# Tuning an antibody against a GntR-type domain

The surface this antibody covers is mostly helical, with adjoining strands and loops, and it mixes exposed hydrophobic side chains with charged ones. It belongs to an HTH GntR-type domain-containing protein from Phytohabitans rumicis.

Target sequence: MITLGCRTEAPETPMPIPMGYREIAADLRTRIEGGEYKRGEPLPTYRELAALYSVGITTMQRAIRELMFEGLVVGRQGKHLYVTEDAAP

Starting antibody Fv: VH: EVQLVESGGGLVQPGGSLRLSCAASGFTVSNDVMTWVRQAPGKGLEWVSYILTKGDRTYYADSVKGRFTISRDNSKNTLYLQMNSLRAEDTAVYYCARYIRRDDAIIMGVWGQGTLVTVSS VL: DIQMTQSPSSLSASVGDRVTITCQASQDIGVFLNWYQQKPGKAPKLLIYDASNLYTGVPSRFSGSGSGTDFTFTISSLQPEDIATYYCQQDFESPLTFGQGTKVEIK

Co-folded model of the target and the binder:
Amino acid sequence: MITLGCRTEAPETPMPIPMGYREIAADLRTRIEGGEYKRGEPLPTYRELAALYSVGITTMQRAIRELMFEGLVVGRQGKHLYVTEDAAP
Amino acid sequence: EVQLVESGGGLVQPGGSLRLSCAASGFTVSNDVMTWVRQAPGKGLEWVSYILTKGDRTYYADSVKGRFTISRDNSKNTLYLQMNSLRAEDTAVYYCARYIRRDDAIIMGVWGQGTLVTVSS
Amino acid sequence: DIQMTQSPSSLSASVGDRVTITCQASQDIGVFLNWYQQKPGKAPKLLIYDASNLYTGVPSRFSGSGSGTDFTFTISSLQPEDIATYYCQQDFESPLTFGQGTKVEIK
């Protein structure tokens, strides 16, 4: 018999090495292209995304700026980030 | 070496049109965000427009929206600014500039020397 | 739109003086503020990017600091060749905006 106690409470993920902004941009691009975030719909806030990727706010802002320059994401002044209406791979 | 050279400036009457060119050498324009910035005589710098890496998205200052069109021809490695319905307040030196990648930043690191546009009767 | 306000509009200082220019953004722009130098008749040159990073080939007497809304640009020891107008500029969001400029002269 194998019990749940044998797995011990190892973390679901080890403390990850922080992702660089290009790695974060690539991951988020894949999620957008995969439909996790729909065209014209809001993304999580900078703070929420920084928490998701376990990075500082500045690293997250750089990743998002990369996607903005690629035309996948737009920001509204001081507000939310959105997937562009014409985001196509 | 990387260079940007603007051309096409000159004297034009209000309501007229002019097309500026920015020829690039030492890099491929299709891989970078390209930008127009202008400076009226004795005044500060004003962003005009930029175009994204594939040319599928263009962005404009409110002061030129609907009158100016940024474009690029990747086969000629050249950036353009078509300026229509010109007004006296469009009088400026027009610079093209390139956003470049520097480590973990994208920065406006390469500038042309500018071309003068004068809109006057 | 994000407004960028520089202070002072002009200044005069002696060779060797420490020069400080400030720039305020109308909203939080993180570190996405750049500093440019422009000499008369010439194109602007990038000096500092992302608030505090020195661009390649820029002398170490130039520095920048700040984040959020308040930014500072410093020349630690003013040289004769530093006579120019200096601009801050945000590229956090479109439209890109510049401060009005600070003219630096040598007494």

H: and L: mark the antibody's heavy and light chains, each numbered sequentially rather than by an antibody scheme. Target residues have no prefix. All structures and effects on binding here come from computational prediction, not measurement.

At the start, the heavy-chain loops gather around F69 and reach Y21 and E66, while the light chain meets Y46, Q61, R62, R65 and Q77.

## 1. L:V31I and L:E93Q

L:V31 in CDR-L1 grazes T58 and R62, and L:E93 in CDR-L3 skims R76, Q77 and G78. The double mutant is predicted to bind better and becomes the current lead.

L:I31 rests against T58, and L:Q93 against M68 and G75. Closer packing may outweigh the salt bridges lost from H:D104 to R62 and from L:D50 to R65, though neither mutation can be credited alone.

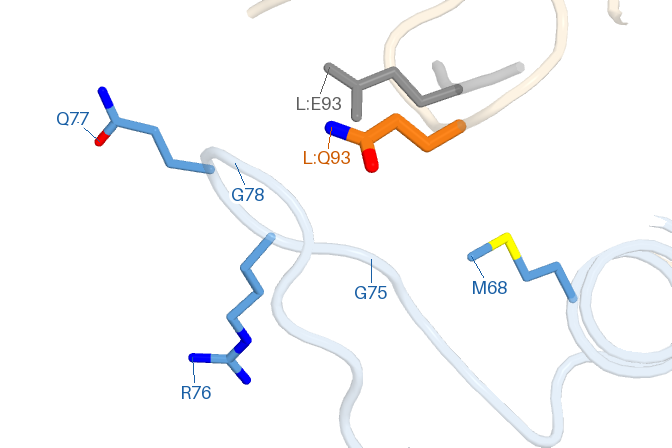
L:E93Q, with the old side chain in gray, the new one in orange, and target residues including M68, G75 and R76 in blue. Here and below, any dashes link polar atoms that lie close in one sampled model; the description keeps to bonds found in a majority of the models.

## 2. H:R57K

H:R57 in CDR-H2 hydrogen-bonds to the backbones of G71 and E85. With lysine, predicted affinity increases, and the mutation is kept.

H:K57 still holds G71, adds hydrogen bonds to T84 and the D86 backbone, and forms a salt bridge with D86. Its compact charged tip probably fits this loop region better than arginine's broad one.

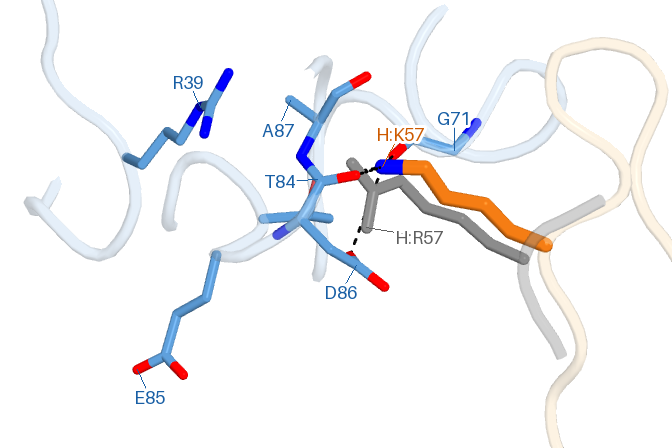
H:R57K near G71, T84, E85 and D86.

## 3. L:L96Y

L:L96 in CDR-L3 makes no consistent target contact. Tyrosine gives a predicted loss and is set aside.

The new ring reaches F69, but H:Y50 loses its packing there and H:T53 its hydrogen bonds to the F69 backbone. In this background, the extra bulk may disturb neighboring contacts.

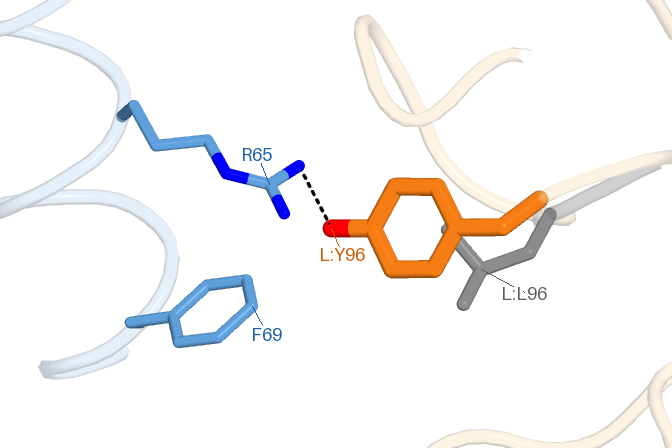
L:L96Y with R65 and F69.

## 4. H:D103E, L:G30Q and L:I31A

H:D103 in CDR-H3 brushes Y21 and R22. In CDR-L1, L:G30 grazes Q61 and L:I31 sits against T58. This variant is a far poorer predicted binder, so the current lead stands.

L:Q30 gains contact with Y46 and a hydrogen bond to Q61. However, L:A31 gives up T58, and H:D104 no longer lies against Y21 and R62. The lost packing plausibly outweighs the additions.

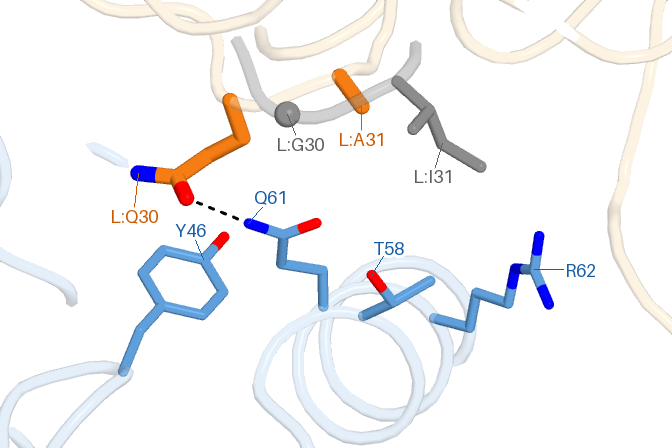
L:G30Q and L:I31A with Y46, T58, Q61 and R62.

## 5. L:D28N

L:D28 in CDR-L1 lightly touches K79. The neutral replacement is predicted to bind worse and is dropped.

L:N28 has no lasting target contact. Since the two side chains are similar in size, a lost attraction to the positive K79 is a likely explanation.

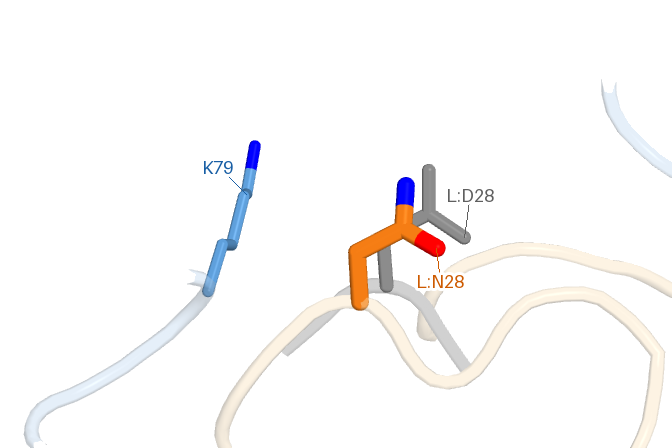
L:D28N near K79.

## 6. H:L52I, H:I106M and L:Q93N

H:L52 in CDR-H2 and H:I106 in CDR-H3 both lean on F69, and the H:I106 backbone bonds to R65. L:Q93 only skims G75, R76 and G78 in the current lead. Predicted affinity decreases sharply, and none of the mutations is kept.

Both heavy-chain positions retain their contacts, H:I52 adds E70, and L:N93 settles against G75. H:T53 loses its hydrogen bonds to F69. Altered shapes around that residue may fit less well, but the contacts hardly explain so large a loss.

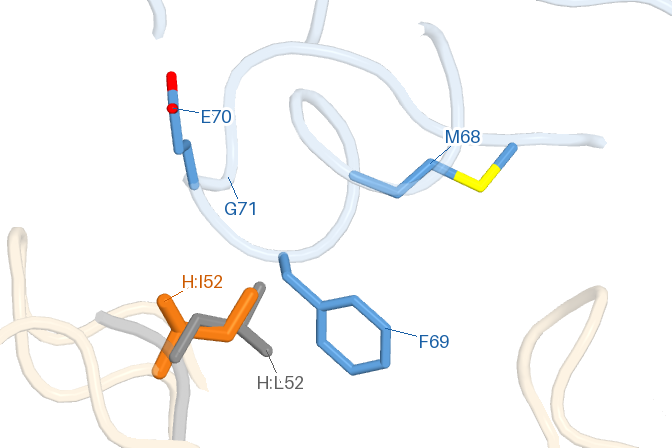
H:L52I with M68, F69, E70 and G71.

## 7. H:G55N, H:D103G and L:F92L

H:G55 in CDR-H2 has no regular target partner, H:D103 brushes Y21 and R22, and L:F92 in CDR-L3 lies against Y46 and Q61. The result is a predicted gain, and all three mutations carry forward.

H:N55 hydrogen-bonds to the E70 backbone, H:G103 grazes R22, and L:L92 keeps Q61 but loses Y46. Elsewhere, H:D104 bonds to Y21 and L:Q93 returns to M68. These additions may together account for the gain. H:T53 again loses its bonds to F69, so that change alone is a weak explanation for trials 3 and 6.

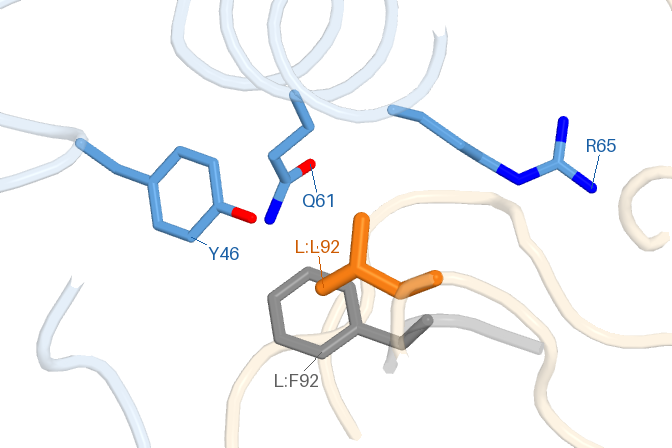
L:F92L with Y46, Q61 and R65.

## 8. H:V29I, H:Y99F and L:L96Y

H:Y99 in CDR-H3 presses against F69, while H:V29 in CDR-H1 and L:L96 lack stable target contacts. The combination is a better predicted binder and takes over as the current lead.

H:F99 stays on F69, L:Y96 just reaches it, and H:I29 remains unengaged. L:L92 picks up Y46. L:L96Y was unfavorable alone, so context seems to matter. Removing the H:Y99 hydroxyl might help accommodate it, but no variant isolates that effect.

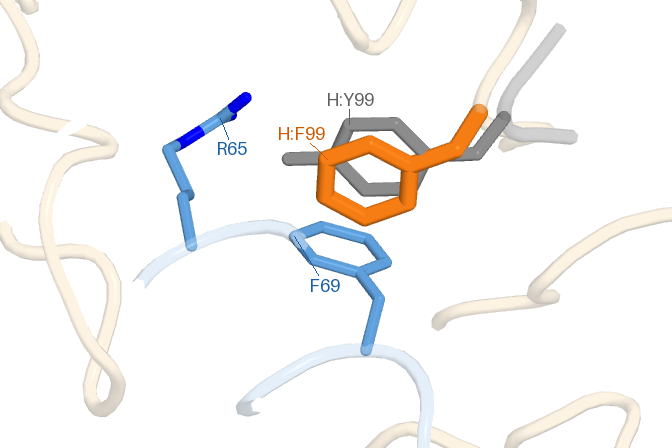
H:Y99F with R65 and F69.

## 9. H:T53P, H:R102E and L:Y55F

These positions, in CDR-H2, CDR-H3 and CDR-L2, have no steady hold on the target in the current lead. Predicted affinity is about the same, and the mutations are not adopted.

H:P53 brushes F69 and H:Y50 regains contact with it, while H:E102 and L:F55 stay unengaged. Their peripheral locations may explain why even a charge reversal is tolerated.

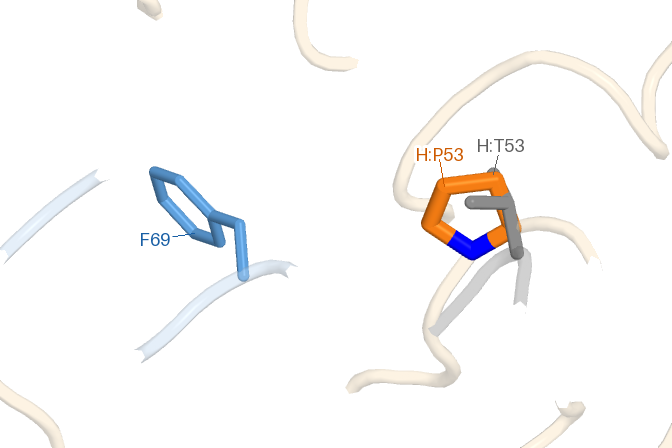
H:T53P near F69.

## 10. H:R101S

H:R101 in CDR-H3 forms a salt bridge with E66 but also sits near the like-charged R22. Serine is predicted to bind worse, so arginine stays.

H:S101 has no persistent target contact. The salt bridge appears to be worth more than any relief from repulsion.

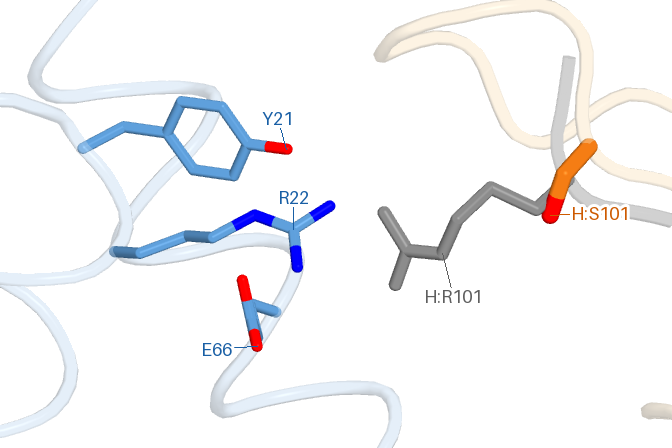
H:R101S with Y21, R22 and E66.

## 11. H:R101W and L:D28Y

H:R101 pairs with E66, and L:D28 now lightly touches R47 and Q61. Making both aromatic brings a large predicted loss, and the variant is discarded.

The antibody cannot be placed reliably, so its new contacts are unknown. Both positions had already suffered when their charge was removed, which suggests lost electrostatic attraction, perhaps compounded by bulk.

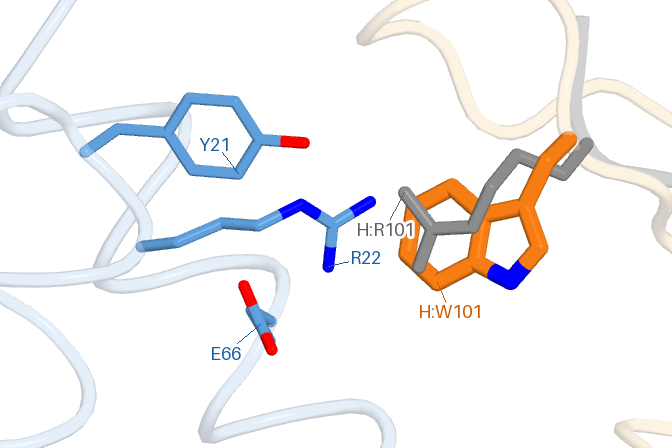
H:R101W with Y21, R22 and E66.

## 12. H:R101Y and L:F32E

H:R101 bridges to E66, while L:F32 in CDR-L1 lies across Q61, R62 and R65. This pair of mutations is predicted to bind far worse, leaving the current lead in place.

Again the modelled complex is too uncertain to read. Tyrosine cannot form the salt bridge, and glutamate, despite the nearby arginines, probably cannot replace a ring's broad packing. Their separate costs are unknown.

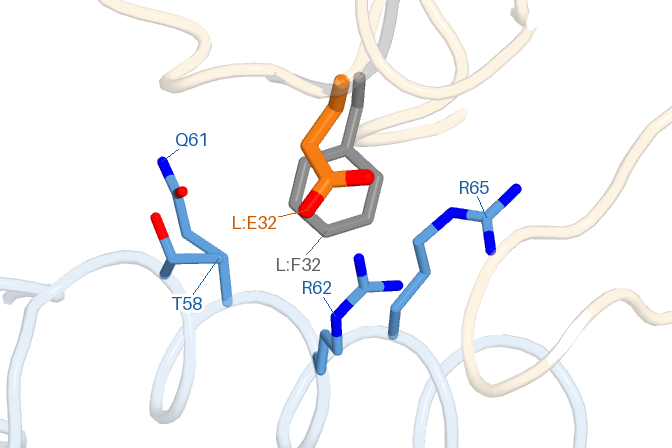
L:F32E, with the variant overlaid on the earlier design's pose, beside T58, Q61, R62 and R65.

## 13. H:D32S, H:R102E and L:I29V

H:D32 in CDR-H1 and H:R102 have no consistent target partners, and L:I29 in CDR-L1 grazes Q61. Predicted binding is essentially unchanged, so the current lead remains.

None of the new side chains engages the target, although H:Y50 gains contact with F69. These positions seem to contribute little directly.

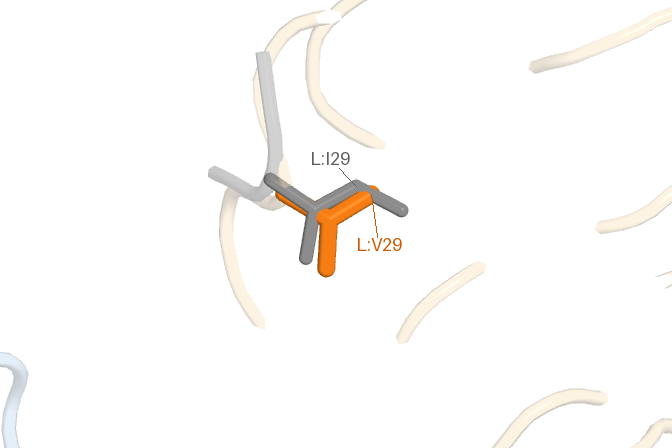
L:I29V, with no target residue close enough to draw.

## 14. H:V33F, H:Y50F and L:Q93E

H:V33 in CDR-H1 sits against F69. H:Y50 in CDR-H2 brushes M68, and L:Q93 rests on it. Predicted affinity decreases steeply, and the set is rejected.

Both new rings contact F69, and L:E93 stays on M68, so the contacts offer no clear cause. Crowding around F69 and placing a charge against hydrophobic M68 are both possibilities.

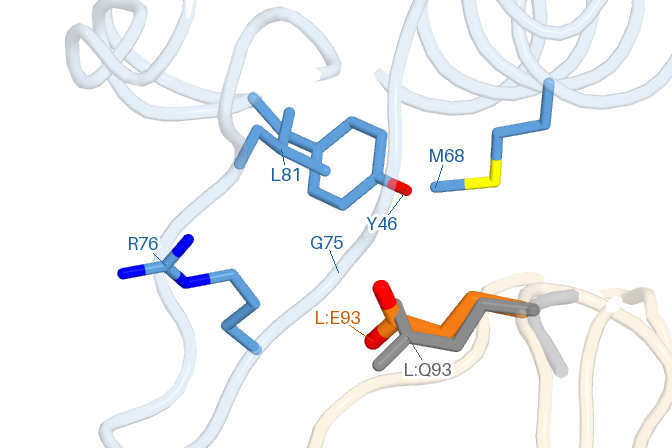
L:Q93E with Y46, M68, G75, R76 and L81.

## 15. L:S94P

L:S94 in CDR-L3 makes no sustained target contact. Proline leaves predicted affinity roughly level and is not retained.

L:P94 skims M68 and L:L92 gains contact with R65, apparently too little to matter.

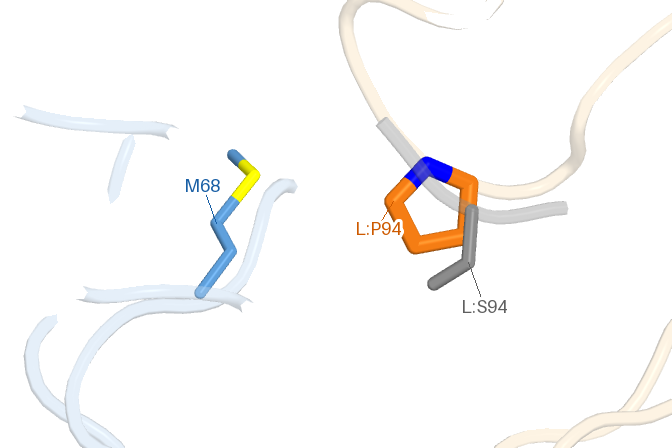
L:S94P near M68.

## The final design

The overall best is the design from trial 8, a far better predicted binder than the start, with a confidently modelled interface. It carries H:V29I, H:G55N, H:R57K, H:Y99F, H:D103G, L:V31I, L:F92L, L:E93Q and L:L96Y.

Final sequence: VH: EVQLVESGGGLVQPGGSLRLSCAASGFTISNDVMTWVRQAPGKGLEWVSYILTKNDKTYYADSVKGRFTISRDNSKNTLYLQMNSLRAEDTAVYYCARFIRRGDAIIMGVWGQGTLVTVSS VL: DIQMTQSPSSLSASVGDRVTITCQASQDIGIFLNWYQQKPGKAPKLLIYDASNLYTGVPSRFSGSGSGTDFTFTISSLQPEDIATYYCQQDLQSPYTFGQGTKVEIK

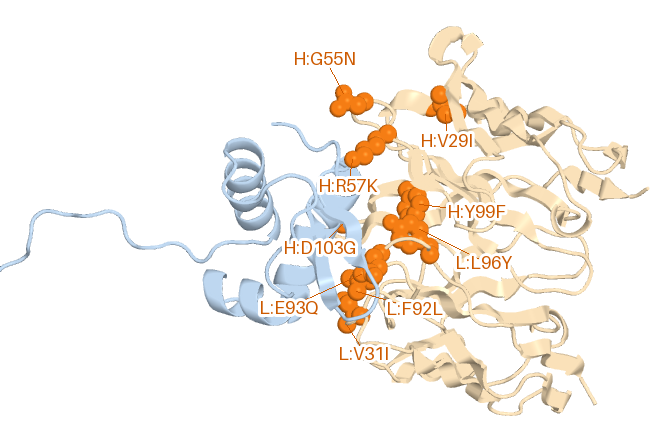
The final complex, with the target in pale blue, the binder in pale orange, and side chains that differ from the start as orange spheres.

## What this target wants

The predictions favor a hydrophobic cradle for F69, built from H:V33, H:L52, H:F99 and H:I106. On the light chain, the favored arrangement has nonpolar L:I31 on T58, aromatic L:F32 across Q61, R62 and R65, L:L92 on Y46 and Q61, and neutral L:Q93 on M68.

Complementary charges surround this packing. Single mutations support lysine at H:57 facing D86, arginine at H:101 facing E66, and aspartate at L:28. In the final model, acidic L:D50 and L:D91 also pair with R62 and R65, respectively, and H:D104 hydrogen-bonds to Y21.

The predictions argue against removing the charge from H:R101 or L:D28. Less directly, since those mutations came in groups, they discourage shrinking L:I31, making L:F32 or L:Q93 acidic, and enlarging or reshaping the aliphatic side chains around F69. An extra contact with F69 does not by itself bring a predicted gain, so each change there is best judged together with its neighbors.